# Mutating a minibinder against a glycosyl transferase family 28 protein

The target is a glycosyl transferase family 28 C-terminal domain-containing protein from Bacteroidota.

Target sequence: MKIFVVVGTQEPFDRMVKAIDIWARNNSTHSIFAQISSAEYKPESLRFTDFISPELFDQHFKDADLIVSHAGMGTIISALRLSKPIIVMPRLAALHEHRNDHQLATAKSFEKLGYVKAVYSEEELNNALDAAEHIIPAAEIGPGASVQLINTIKNFIDKS

Starting binder sequence: MNLSKEQQKELLREMLKIIKKDFKGEAAPTALVELLIFLQENLGFDFDGEELDEIIMEEFFNN

Modelled complex:
Amino acid sequence: MKIFVVVGTQEPFDRMVKAIDIWARNNSTHSIFAQISSAEYKPESLRFTDFISPELFDQHFKDADLIVSHAGMGTIISALRLSKPIIVMPRLAALHEHRNDHQLATAKSFEKLGYVKAVYSEEELNNALDAAEHIIPAAEIGPGASVQLINTIKNFIDKS
Amino acid sequence: MNLSKEQQKELLREMLKIIKKDFKGEAAPTALVELLIFLQENLGFDFDGEELDEIIMEEFFNN
Repeated sequence: MKIFVVVGTQEPFDRMVKAIDIWARNNSTHSIFAQISSAEYKPESLRFTDFISPELFDQHFKDADLIVSHAGMGTIISALRLSKPIIVMPRLAALHEHRNDHQLATAKSFEKLGYVKAVYSEEELNNALDAAEHIIPAAEIGPGASVQLINTIKNFIDKS
Repeated sequence: MNLSKEQQKELLREMLKIIKKDFKGEAAPTALVELLIFLQENLGFDFDGEELDEIIMEEFFNN
């Protein structure tokens, strides 16, 4: 299985990358590539880059069977558009991984909608990776926005 | 529509305020996803991921 790991461009996410690296040590049949930002932790059991061009990001994203990511909205939207199964781990303010818990709010909200598989600990991440073949792709976004949203956009444009 | 990056962010902020005000329960996060896809696919918006997350937190989750 081809796995693409995304942590975002601004900050490392060593808790997630370390957990995946340890898991990969005993699961060598998977092809894992990670964008890790300027992390001090350098994984030993997977390929990685600090930063990735938009073109190369798109290529890895399209080729992947599974996305494993921080709970960033951009990555989640890309997975939904491409019907990619996605596991997200939110950064936590209590662990000094982010200024606040907005990723936690994102992860909870979108797991409830069935858009992502959310994990909140290294143990949960390991369990989700072990079961990765059974993760159903994110629900496909319908052919058009809801009537309520379309009307909201139209009203905004008309009043501008 | 040829909006600058700053104009794209401002439009996003205003739309998020409207969605949070007018959409209830699970309709609000659903509309957030639909809005982002619409702006990107139909209006060619291109948001930096960290800026996008910050805008969403400020306008959608913190208010």

All structures and binding outcomes here are computed predictions, not measurements.

## L11I+V33W

Carrying L11I+V33W, the binder is predicted to interact far more weakly than the starting design, which remains the current lead. Originally, L11 rests on target F156, and V33 sits among target I77, F110, Y115 and I141. The candidate cannot be placed reliably. Tryptophan may be too bulky for the valine's hydrophobic pocket, but the mutations cannot be judged separately.

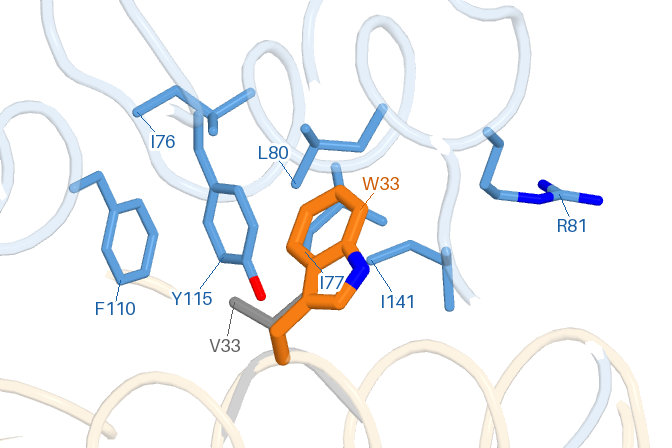
V33W, overlaid on the earlier pose near target I77, F110 and Y115, with the old side chain gray, the new one orange and target residues blue. In every panel, a dashed line is a polar contact in that particular model; the text counts only contacts that most of the models share.

## F23I+L36A+E50D

The predicted effect of F23I+L36A+E50D on binding is severely detrimental. In the current lead, F23 grazes target Q148, L36 lies against target M73 and I77, and E50 meets target Q10. Alanine would give up much of the leucine's nonpolar surface, a plausible cost, though there is no dependable model of the candidate to check.

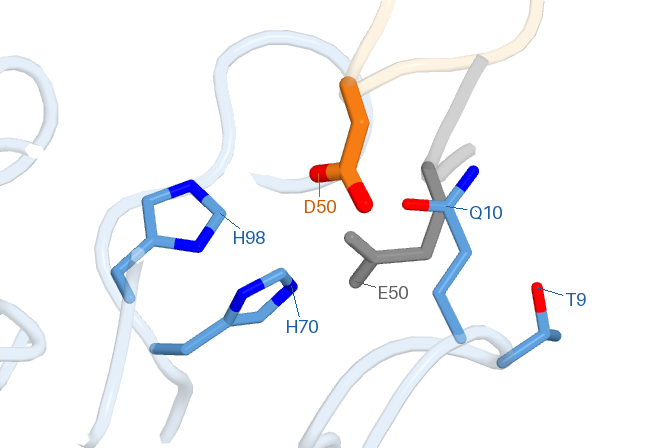
E50D beside target T9, Q10, H70 and H98.

## T30I+E50Y

Between the current lead and the T30I+E50Y candidate, the better predicted binder is the current lead. Its T30 only brushes target L113 and Y115, while E50 leans on target Q10. Both replacements add bulk and reduce polarity, but the candidate's placement is too uncertain for contacts to explain the loss.

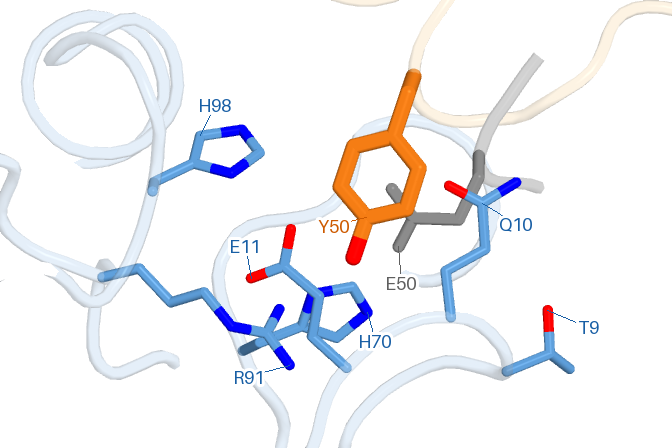
E50Y with target T9, Q10, E11 and H98.

## Q40A+G49D+M57A

The binder bearing Q40A+G49D+M57A is predicted to stick better and becomes the current lead. Where G49 has no stable contact, D49 hydrogen bonds to target H70 and T75 and to the backbone of target G74 and T75. This is the start of a helix, where exposed amides suit a carboxylate.

Binder A40 still touches target R81 but lacks the glutamine's hydrogen bond, and A57 keeps target H102 while releasing N100. The aspartate is the likeliest source of the gain, although it is not tested alone.

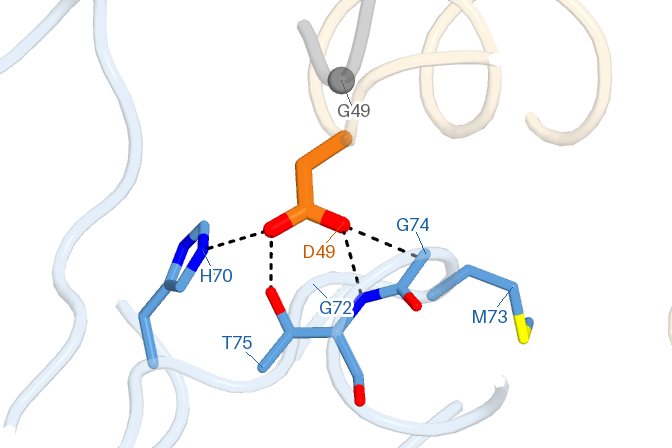
G49D beside target H70, G74 and T75.

## F23I+I37V+D49L

With F23I+I37V+D49L, the modelled interaction is much weaker than the current lead's, and no reliable pose emerges. Leucine cannot reproduce the side-chain hydrogen bonds of binder D49, which probably matters. The other mutations may contribute, since F23 now rests on target L149, and I37 on target I77, R81 and I141.

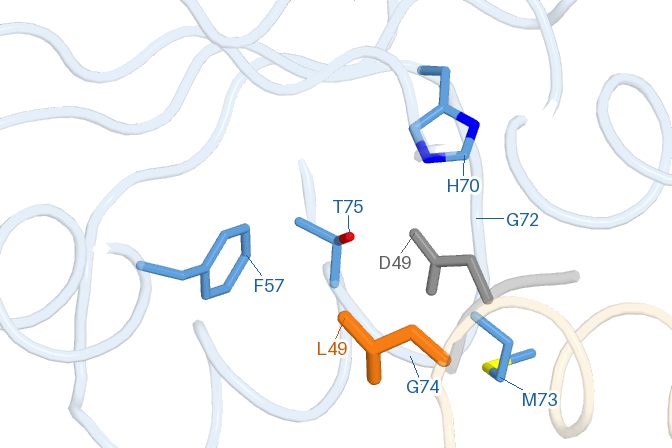
D49L among target H70, G72, G74 and T75.

## Q7D+E41D

The computed effect of Q7D+E41D is about neutral, so the current lead stays. Binder residue 7 touches target F156 either way. The shorter D41 loses the glutamate's packing against target R81 but retains the salt bridge, suggesting that charge matters more than length here.

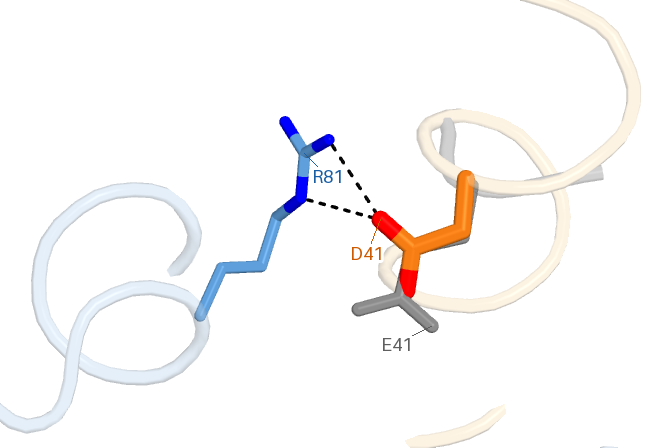
E41D next to target R81.

## M15E+E26D

Of the current lead and the M15E+E26D candidate, the candidate is predicted to bind better, and both mutations carry forward. Like the methionine, binder E15 lies against target L149 and I153, but it turns a packing contact with target T152 into a hydrogen bond. Glutamate seems suited to this mixed surface, offering a nonpolar stem and a polar tip. Binder D26 preserves the salt bridge to target K112 and the contact with L113. Either mutation could supply the gain.

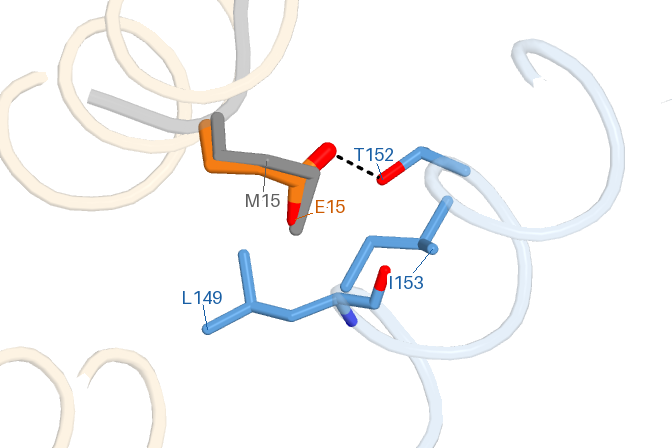
M15E beside target L149, T152 and I153.

## P29L+F38T

The binder bearing P29L+F38T is expected to hold on far less well than the current lead. Its original F38 nestles against target A145, I150 and I153, whereas threonine hardly reaches that surface. At binder position 29, leucine keeps target L113 but exchanges F110 for S109. Both mutations give up hydrophobic contact, which probably explains the decline.

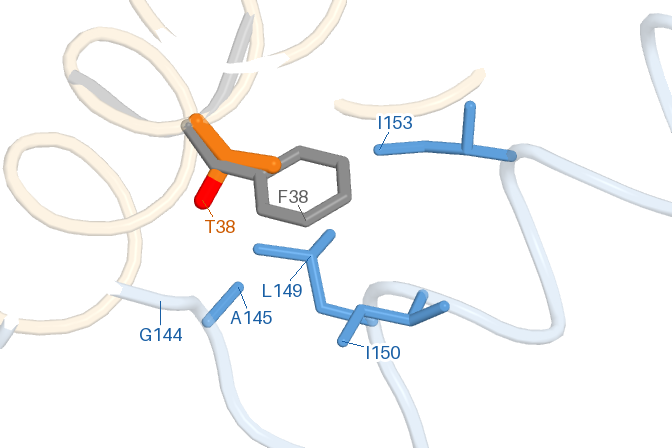
F38T near target A145, I150 and I153.

## L11I+T30W

Carrying L11I+T30W, the binder forms a weaker predicted interaction than the current lead. L11 reaches target I153 and F156, but I11 keeps only F156, and binder L3 loses its own contact with that ring. For all its size, W30 merely skims target L113, Y115 and P143. The candidate seems to sacrifice packing around one site while gaining little at the other.

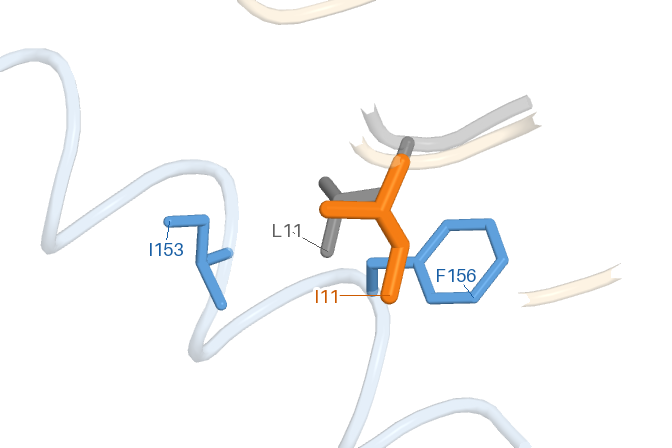
L11I beside target I153 and F156.

## E41D+E50Y

E41D+E50Y has an essentially neutral effect on predicted binding and is not kept. Binder D41 again holds the salt bridge to target R81, and Y50 contacts target Q10 as glutamate does. This tolerance points toward T30I as the trouble in T30I+E50Y, although the surrounding binder has since changed.

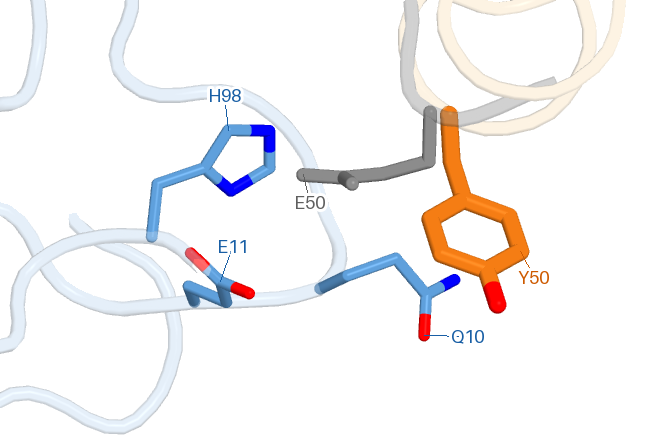
E50Y near target Q10, E11 and H98.

## L11I+L32F+D53H

Set against L11I+L32F+D53H, the current lead is by far the better predicted binder. Its D53 hydrogen bonds to target Q103 and the M73 backbone and rests against H102, while its L32 just reaches target M73. Histidine could disrupt those polar contacts, phenylalanine could crowd the methionine, and I11 may again pack less well. Without a trustworthy pose, these remain guesses.

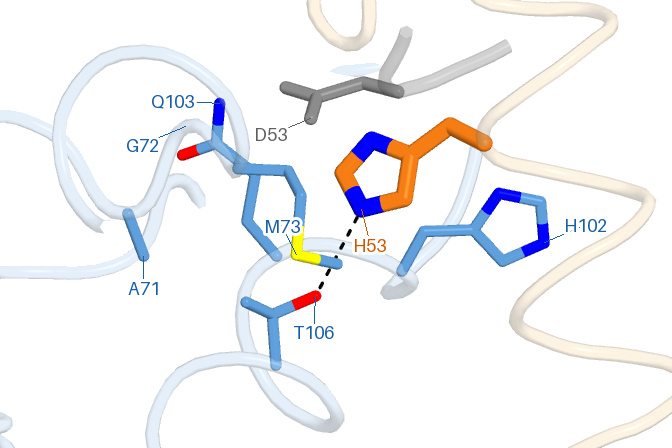
D53H among target M73, H102 and Q103.

## T30V+F45M

The binder bearing T30V+F45M sticks better in the prediction and takes over as the current lead. Valine replaces threonine's hydroxyl with a methyl, and a glancing contact with target L113 becomes close packing. Binder residue 45 has no persistent target contact before or after.

Elsewhere, binder D46 gains a salt bridge to target R81, M1 reaches target I157, and D53 trades its hydrogen bond with target Q103 for one with H98. The benefit may come from the valine's fit, these wider shifts, or both.

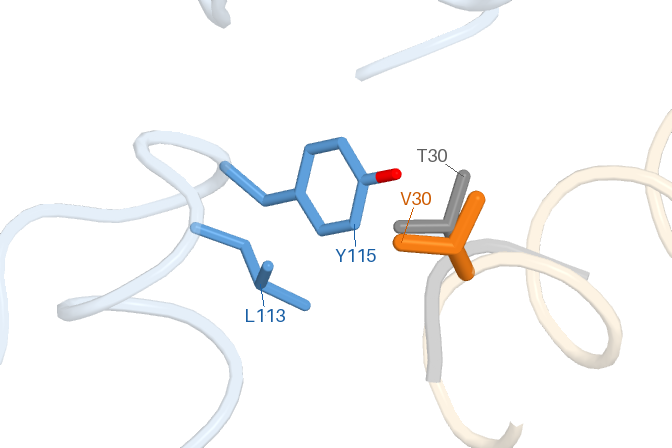
T30V beside target L113 and Y115.

## D26G+L35V+E50K

With D26G+L35V+E50K, the computed interaction is far weaker than the current lead's, and the binder's position is uncertain. Glycine removes the carboxylate that pairs with target K112 and may loosen the binder's second helix. Lysine reverses the charge of E50, which now hydrogen bonds to target T9. L35 only lightly contacts target A145, L149 and I153, but valine is less favorable in a helix. Any of these could contribute.

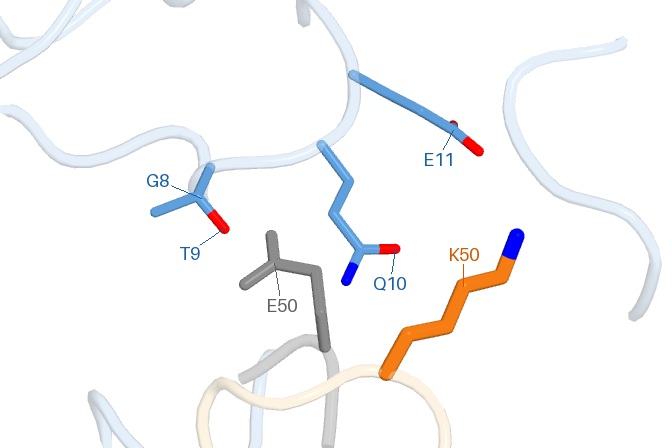
E50K near target T9, Q10 and E11.

## E41Q

The effect of E41Q on modelled binding is detrimental. Binder E41 forms a salt bridge with target R81, whereas the similarly sized, uncharged glutamine scarcely touches it. The bridge from binder D46 to that arginine also disappears. Together with the tolerance for aspartate, this single mutation argues that position 41 needs a negative charge.

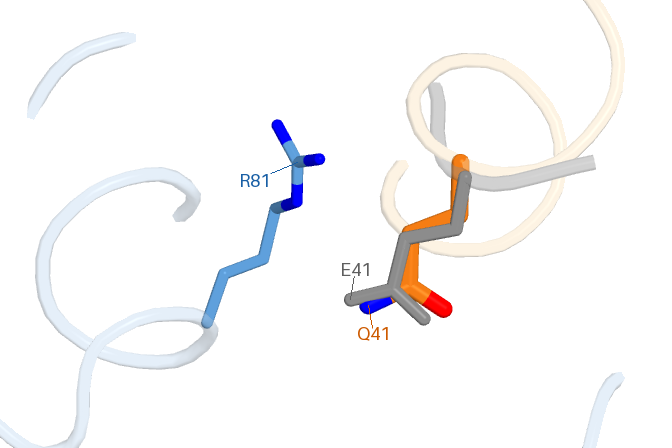
E41Q next to target R81.

## E59D

Between the current lead and the E59D candidate, the prediction favors the candidate, so the mutation is kept. Neither side chain makes lasting contact with the target, leaving no direct explanation. Nearby, binder E58 gains target N100 and F61 gains target M73 and A105, while the more distant P29 loses target F110. Aspartate may help by repositioning the binder's terminal loop.

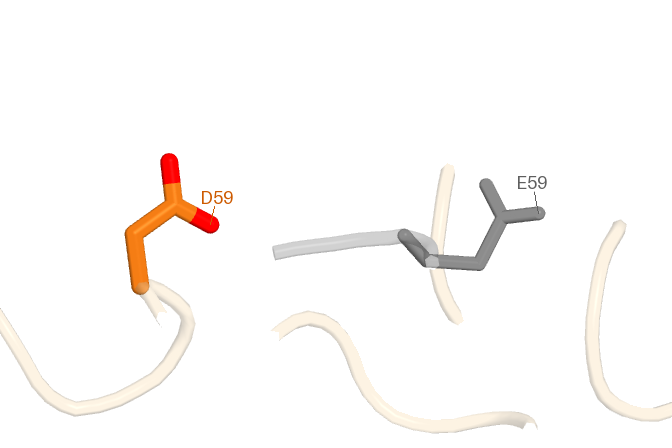
E59D, with the old binder overlaid on the new pose and no target residue close enough to draw.

## Q7T+D53Q

The binder bearing Q7T+D53Q is predicted to stick far worse than the current lead. Binder D53 now hydrogen bonds to target H98 and H102 and forms a salt bridge with R99. Glutamine gives these up for packing against target M73 and H102 and a hydrogen bond to the M73 backbone. Binder D26 also loses its bridge to target K112. Since T7 sits more closely against target F156 than Q7 does, losing the acid at 53 is the likelier cause.

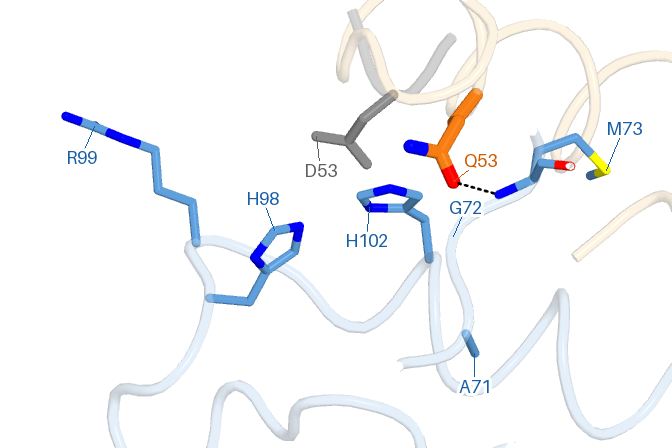
D53Q among target M73, H98, R99 and H102.

## What this target wants from a binder

The best design carries M15E+E26D+T30V+Q40A+F45M+G49D+M57A+E59D. It is predicted to bind far better than the start, with a confidently modelled interface.

Final binder sequence: MNLSKEQQKELLREELKIIKKDFKGDAAPVALVELLIFLAENLGMDFDDEELDEIIAEDFFNN

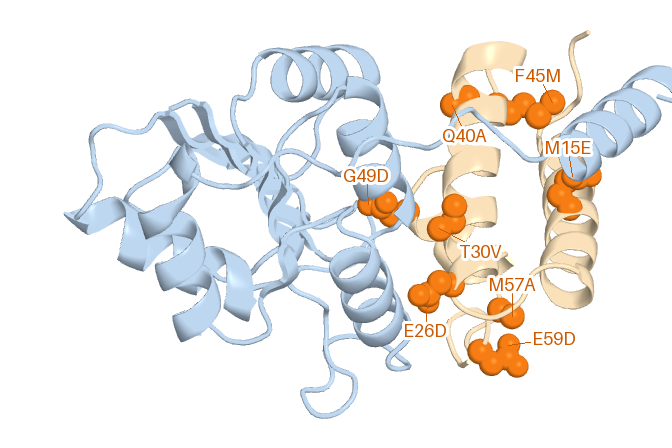
The final complex, with the target pale blue, the binder pale orange and side chains that differ from the start as orange spheres.

The predictions favor broad hydrophobic contact. Binder L11, I18, I19 and F38 cover the target helix bearing L149, I153 and F156, with E15 hydrogen bonding to target T152. Binder V33, L36 and I37 gather around target I77, and F61 lies against target M73 and F110. At binder position 30, a small nonpolar side chain appears to suit target L113.

Around this core, they favor acids on the binder: residue 26 facing target K112, 41 facing R81, 49 at the G74 and T75 backbone, and 53 beside H98, R99 and H102. Position 41 accepts either glutamate or aspartate, and position 59 prefers aspartate, apparently indirectly.

The clearest thing to avoid is neutralizing binder residue 41. On the less certain evidence of combined mutations, the predictions also disfavor removing the acids at 26, 49 or 53, placing lysine at 50, shrinking L36 or F38, putting bulky residues at 30 or 33, and replacing L11 with isoleucine.